# Notebook: a minibinder against a gamma carbonic anhydrase family protein

The target was a gamma carbonic anhydrase family protein from Bacillota; the sequence used may be one domain of it. Proteins of this family are typically built around a left-handed beta-helix.

Target sequence: MIRTFQNKTPEIHESAYIDETSKIIGDVEIGENSSVWCGAVIRGDLQTIKIGKNCNIQDNAVLHTGYTEALDIGDNTSVGHMAVLHGCTIKGNCVIGIGAVIMNGAVIGKNCIIGAGSLIPPGKVIEDGSVTVGNPFKIIRKASEKDLSYIKKNAQGYVELKEEYKKAELK

The site combined several kinds of surface. Target strand residues V131, V133, K138, I140 and R141 lay beside loop residues I113, A116, G134, P136 and F137, with helix residues K146, D147, Y150, K153 and N154 further along. It was therefore partly greasy and largely basic, with D147 as an acidic exception.

The binder was a 71-residue minibinder that met this surface with its helices 2 and 3 and its C-terminal tail.

Starting binder sequence: QDGNEPVTEAEMEELFRRELAGKPEEVAEGAREDMTGVWREELAAGNPLTYNEFLSLLRATIVLHVIKHSQ

Computed backbone of the complex, before any changes:
């Protein structure tokens, strides 16, 4: 479901895949080859939500803003099932783990992995190339070449998968 | 005595044996490597991990590797 709110209509690139069960409301931009999966909620009714190219917003993820904090997700980023992104900035080439929570004003640098179930507190800055786990979170190492490959394969895998879904719907 | 004291090397080896049992080799090796690294860094920084902190991070790190291994 895609809804206008207060004269703001989601701007979704024609190549994107939007599952029919998702809810996308208001001031939202979704870039080329991105995908939004079952039950995801993207609600741009307070501040803007911008999602770059080759991103995937997986099942039941919740994207909302703060009162003064927009939500910005850079290219090639995977947002795991049931993750909550609330008024934060993700600089791109990241994996946000299943069930992770990223709060207002937090900044996740490029090439990061945020482990499943992690909580990133308001205003926290995670530097480029960090691998984090846990709640409370801990940066456990710098991203290796294997980590960078994992991030890329995850994003590309969803770009390919959404094409299969689009084909199935056209039958 | 309790899980709020710094984890010892003997306790870490016991936890590795217990928590990594039955995991795929790649998962077990990755988790051991990651947890040994973070333990060394926190110790050098004057913030030695407690037993409870180590165990919690180890379990979260195992989940990270399990998810990566399955993809």
């Amino acid at each position: 479901m895609i809804r206008t709110f207060q004269n703001k209509t989601p701007e979704i690139h024609e190549s994107a895949y939007i599952d029919e069960t998702s809810k996308i409301i208001g001031d939202v931009e979704i870039g080329e080859n991105s995908s939004v999966w079952c039950g995801a909620v993207i609600r741009g009714d307070l501040q803007t939500i911008k999602i770059g190219k080759n991103c995937n917003i997986q099942d039941n993820a919740v994207l909302h803003t703060g009162y003064t904090e927009a939500l910005d997700i850079g290219d090639n980023t995977s947002v795991g099932h049931m993750a909550v992104l609330h008024g934060c900035t993700i600089k791109g080439n990241c994996v946000i783990g299943i069930g992770a929570v990223i709060m207002n004003g937090a900044v996740i640098g490029k090439n990061c992995i945020i482990g499943a179930g992690s909580l990133i507190p308001p205003g926290k800055v995670i530097e480029d190339g960090s691998v984090t786990v846990g709640n409370p979170f801990k940066i456990i190492r710098k991203a290796s070449e294997k980590d960078l490959s994992y991030i890329k394969k995850n994003a590309q895998g969803y770009v390919e998968l959404k094409e299969e879904y689009k084909k199935a719907e056209l039958k | 005595q309790d899980g709020n004291e710094p984890v010892t090397e003997a306790e870490m080896e016991e936890l590795f044996r217990r928590e990594l049992a039955g995991k795929p080799e790649e998962v077990a090796e990755g988790a051991r490597e990651d947890m040994t690294g973070v333990w060394r860094e926190e110790l050098a920084a004057g913030n030695p991990l407690t037993y409870n902190e180590f165990l919690s991070l180890l379990r979260a790190t195992i989940v990270l590797h399990v998810i990566k291994h399955s993809q």

On helix 2, binder E26, D34 and E42 formed salt bridges with target K146, R141 and K138, while V38 lay against K138 and I140. On helix 3, L57 touched K138, A60 and L64 covered V133, and K68 reached D147 and Y150. Q71, in the tail, also met Y150.

All structures here were modelled, and every statement about binding is a computed prediction, not a measurement. Each mutant was compared with the incumbent, the best design so far, which at first was the starting binder.

## 1. L57Q

For the binder in complex with the target, the L57Q variant was predicted to be an affinity-reducing change. The incumbent stayed as it was.

Binder L57, on helix 3, had rested against target K138. Q57 kept that contact and added a side-chain hydrogen bond to the backbone of P136. The extra bond evidently did not compensate in the prediction, perhaps because a polar amide replaced a greasy side chain.

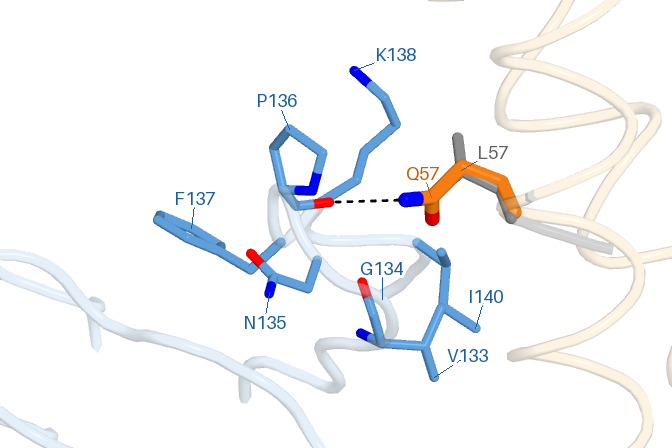
Close-up of L57Q, with the old side chain in gray, the new one in orange and target residues V133, G134, N135, P136, F137, K138 and I140 in blue. Here and below, any dashes link polar atoms that lie close in one sampled model; the text counts only contacts that most of the models share.

## 2. I67A

Variant I67A behaved, by prediction, as a binder equivalent to the incumbent, and it was not carried forward.

I67 sat at the edge of the interface on helix 3, only grazing target I98, A116 and Y150. A67 retained just a slight touch on Y150. The small change in outcome probably reflects how little the larger side chain had been contributing there.

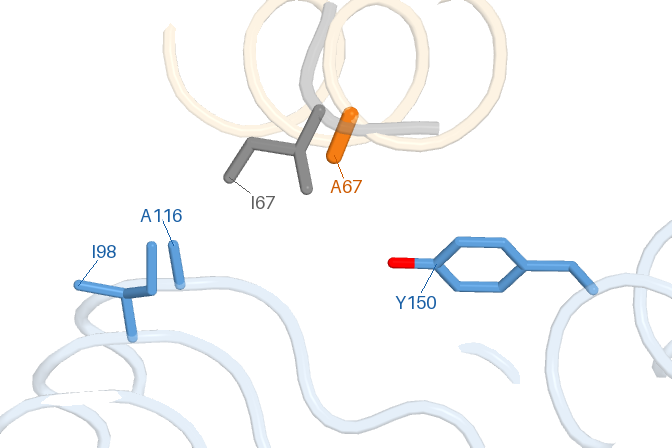
Close-up of I67A with target residues I98, A116 and Y150.

## 3. V38Q

Record for V38Q. Predicted outcome: a large loss of affinity. The incumbent was retained.

V38, on helix 2, had lain against target K138 and I140. With Q38 in its place, the model no longer settled on a reliable placement of the binder, so no new contacts can be read. A likely factor is polarity: glutamine is a poorer partner than valine for a greasy neighbor such as I140.

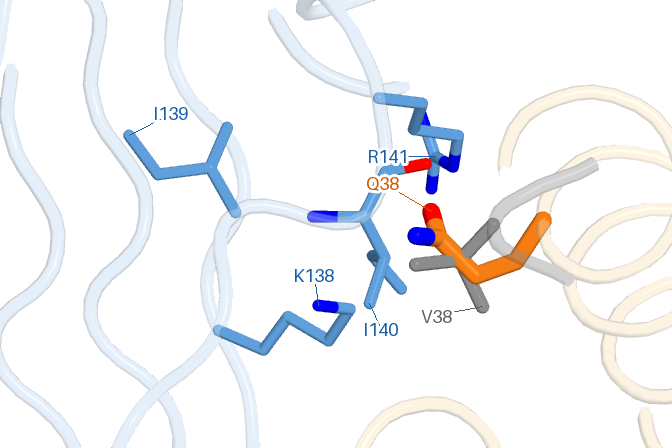
Close-up of V38Q with target residues K138, I139, I140 and R141.

## 4. E42A

Swap in E42A and the binder ended up, by prediction, a far weaker binder. The substitution was dropped.

E42, on helix 2, had paired with target K138 through a salt bridge. Alanine has no charge to offer that lysine, which may explain the loss. The mutant's pose was too uncertain to show what, if anything, took the place of the pairing.

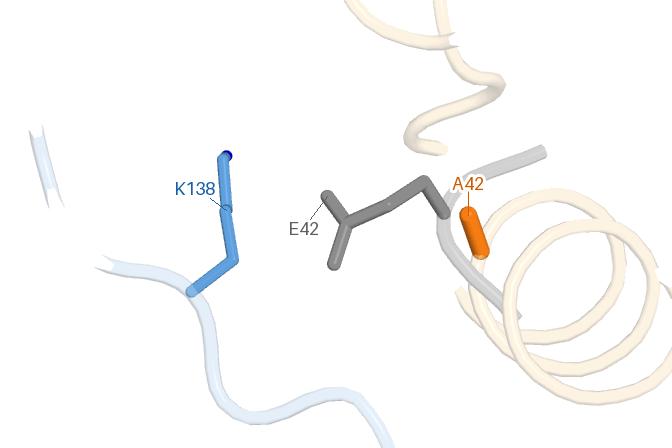
Close-up of E42A with target residue K138.

## 5. E42Q

E42Q was predicted to be strongly unfavorable for binding, and the incumbent again stood.

This substitution nearly preserved the size of E42 but removed its negative charge. The salt bridge to target K138 could not form, and once more the model gave no dependable placement. Together with E42A, this suggests that the charge mattered at position 42, and that a polar side chain of similar size was not enough.

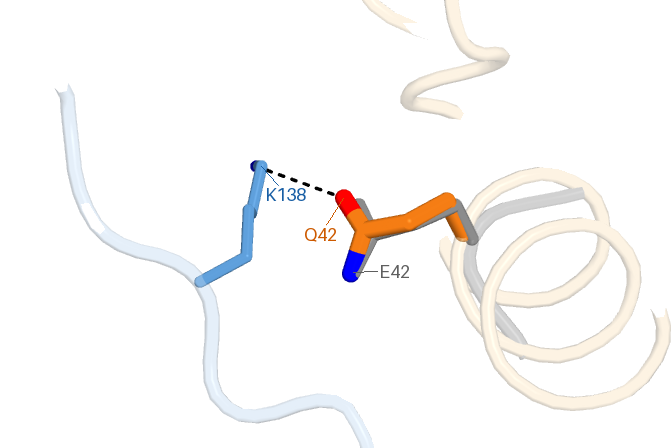
Close-up of E42Q with target residue K138.

## 6. H65W

For the binder in complex with the target, the H65W variant was predicted to be an affinity-reducing change. It was not kept.

H65, on helix 3, had only brushed target R141, and W65 did much the same. The contacts therefore do not explain the drop. The larger side chain simply gained no evident new partner in the model.

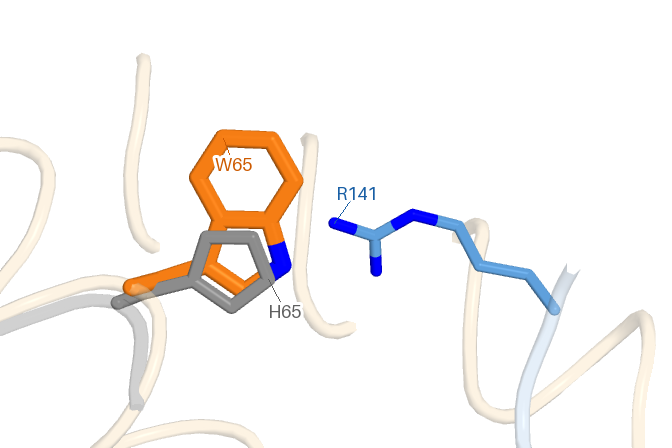
Close-up of H65W with target residue R141.

## 7. L57Y

Variant L57Y behaved, by prediction, as an improved binder and became the new incumbent.

Y57 kept the contact that L57 had made with target K138 and gained a side-chain hydrogen bond to the backbone of P136. Q57 had shown those same two features yet was predicted to be worse, so the hydrogen bond alone cannot account for the gain. The tyrosine's broad aromatic ring, combined with its polar hydroxyl, is the likelier difference.

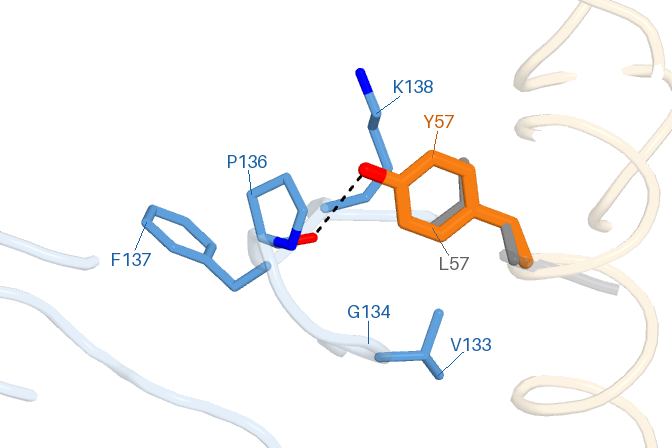
Close-up of L57Y with target residues V133, G134, P136, F137 and K138.

## 8. E42Y

Record for E42Y. Predicted outcome: a large loss of affinity. The incumbent, carrying Y57, was unchanged.

The substitution replaced the acid facing target K138 with a large, uncharged aromatic side chain. The salt bridge was lost, and the modelled placement became unreliable. Alanine, glutamine and tyrosine differ widely in size but all lack a negative charge, which fits the inference that K138 needed an acidic partner.

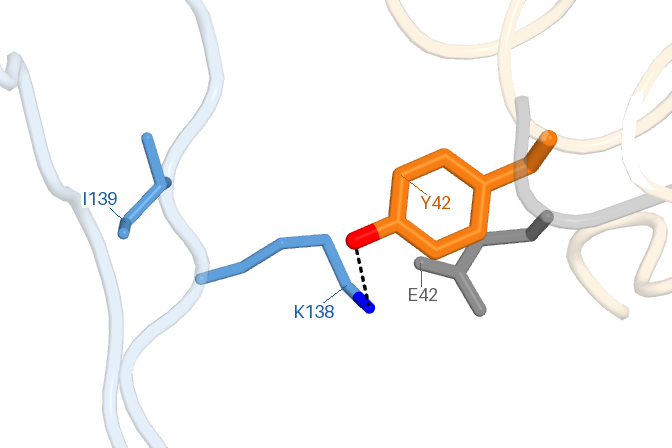
Close-up of E42Y with target residues K138 and I139.

## 9. K68M

Swap in K68M and the binder ended up, by prediction, a stronger binder. It replaced the incumbent, so Y57 and M68 were now carried together.

K68, near the end of helix 3, had formed a salt bridge with target D147 and touched Y150, but its positive charge also sat close to target R141. M68 gave up the salt bridge while still lying against D147 and Y150. Relief of the like-charge repulsion, together with a greasier contact on Y150, may have outweighed the lost pairing.

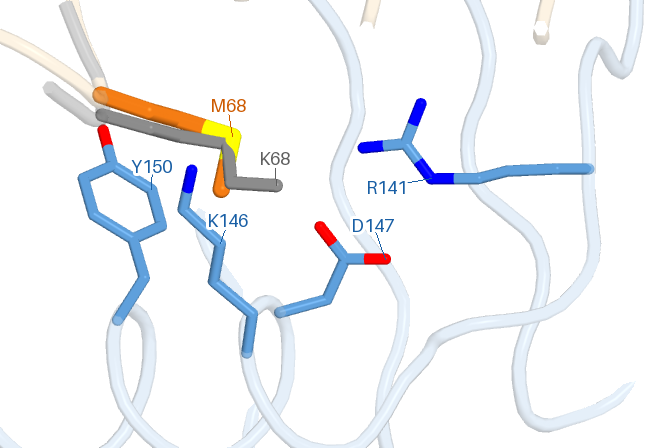
Close-up of K68M with target residues R141, K146, D147 and Y150.

## 10. H65Y

H65Y was predicted to be neutral for binding, and the incumbent kept H65.

Where H65 had merely skimmed target R141, Y65 formed a hydrogen bond to it. That visible gain brought no predicted improvement. One possible reason is that a polar contact at this margin added little beyond what the rest of the interface already supplied.

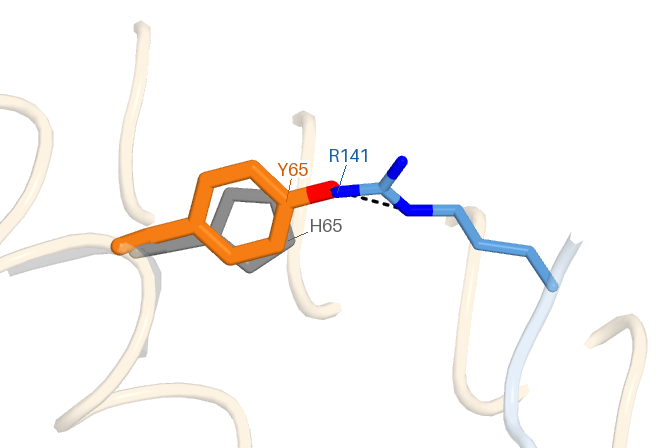
Close-up of H65Y with target residue R141.

## 11. E26P

For the binder in complex with the target, the E26P variant was predicted to be an affinity-neutral change. It was not carried forward.

E26, on helix 2, had made a salt bridge with target K146. P26 made no lasting contact with the target at all. The pairing was therefore probably worth little to the prediction, unlike the one at position 42. Proline is usually a poor fit inside a helix, so the neutral result is not a general license to place it there.

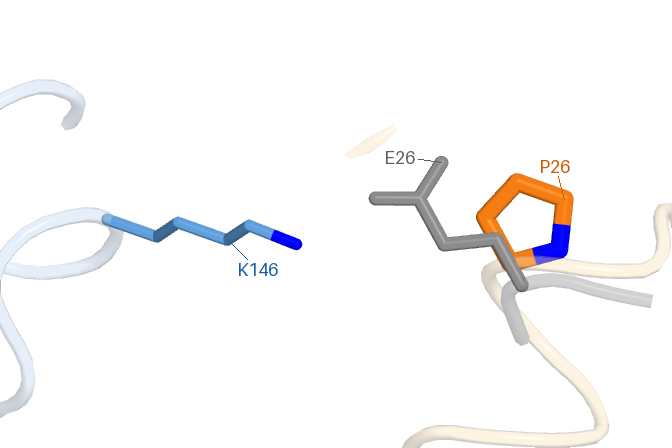
Close-up of E26P with target residue K146.

## 12. D34V and Y57F

The double variant D34V, Y57F behaved, by prediction, as a severely compromised binder. The incumbent kept both D34 and Y57.

On helix 2, D34 had lain against target I140 and R141 and formed a salt bridge with R141; valine could not supply that charge. On helix 3, Y57 had touched K138 and bonded to the backbone of P136; phenylalanine lacks the hydroxyl needed for that bond. Either loss could have hurt. The substitutions were made together and the pose was unreliable, so the damage cannot be divided between them.

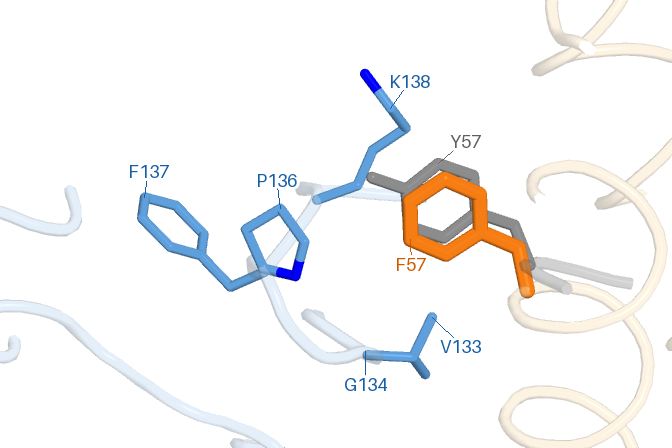
Close-up of Y57F, from the mutant that also carried D34V, with target residues V133, G134, P136, F137 and K138.

## 13. D34K

Record for D34K. Predicted outcome: a large loss of affinity. D34 remained in the incumbent.

This substitution reversed the charge facing target R141. In place of a salt bridge, the binder now offered a second positive charge, and repulsion is the plainest explanation. The model found no trustworthy placement for the mutant, so its actual contacts remain unknown.

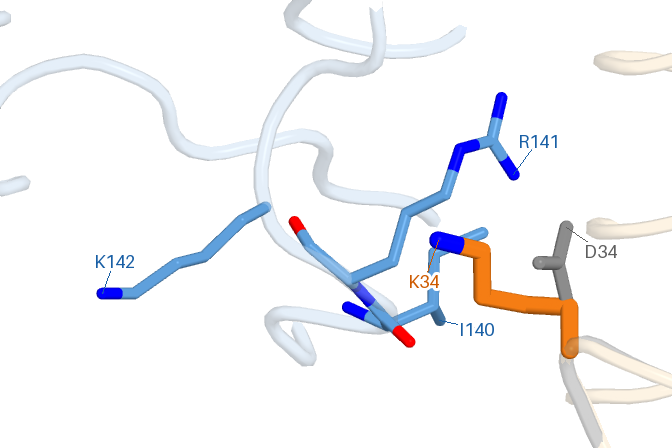
Close-up of D34K, with the variant laid onto the earlier design's pose, and target residues I140, R141 and K142.

## 14. E42D and I67A

Swap in E42D and I67A together and the binder ended up, by prediction, a stronger binder. Both substitutions entered the incumbent alongside Y57 and M68.

D42 preserved the salt bridge with target K138, consistent with a need for negative charge there. A67 still only grazed Y150, while Q71, itself unchanged, gained a contact with K153. I67A alone had been neutral in the starting binder, but E42D was never tried alone, so the source of the gain remains open.

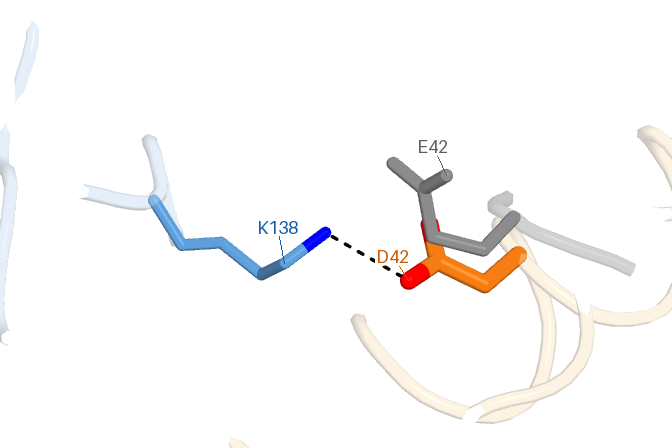
Close-up of E42D, from the mutant that also carried I67A, with target residue K138.

## 15. A67E

A67E was predicted to be neutral for binding, and the incumbent kept A67.

E67 reached slightly further than A67, brushing target I98, A116 and Y150. Elsewhere, T61 gained a contact with I140, while Q71 lost its contact with K153. These small shifts offer no clear net advantage, in keeping with a position at the interface's edge.

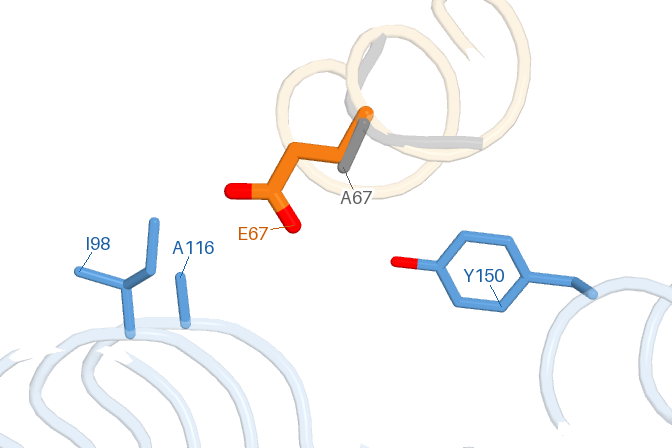
Close-up of A67E with target residues I98, A116 and Y150.

## The final design

The overall best was the incumbent carrying L57Y, K68M, E42D and I67A. It was predicted to bind far more strongly than the starting binder, with a confidently modelled interface.

Final binder sequence: QDGNEPVTEAEMEELFRRELAGKPEEVAEGAREDMTGVWREDLAAGNPLTYNEFLSYLRATIVLHVAMHSQ

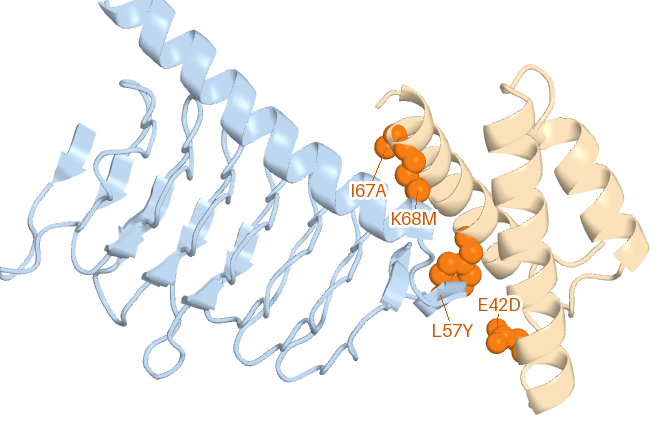
The whole final complex, with the target in pale blue, the binder in pale orange and the side chains that differ from the start as orange spheres.

## What this target wants from a binder

The predictions favor acidic side chains on helix 2 facing the target's basic strand. Position 42 needs a negative charge for K138: glutamate and aspartate both kept the salt bridge, while alanine, glutamine and tyrosine all failed badly. Whether aspartate is better than glutamate is unsettled, because it arrived with I67A. Position 34 favors aspartate opposite R141. Lysine there was strongly unfavorable; valine's part is less certain, since it was tested only with Y57F.

Between those acids, position 38 favors a greasy side chain such as valine against K138 and I140, and glutamine is best avoided. On helix 3, position 57 favors tyrosine, which pairs an aromatic ring with a hydrogen bond to the backbone of P136. Glutamine made that bond too, yet was predicted to be worse than leucine. Position 68 favors methionine over lysine, beside D147 and Y150 and away from a charge clash with R141. A60 and L64 covered V133 throughout but were never varied, so their importance is untested.

The margins were more tolerant. Position 67 accepted isoleucine or alanine in one background and alanine or glutamate in another, and position 26 could lose its salt bridge with K146 without a predicted penalty. At position 65, histidine and tyrosine were equivalent, but tryptophan was unfavorable for reasons the contacts did not reveal. The broader lesson is that an added contact was not always a predicted gain: the character of the side chain, and its charge above all, often mattered more.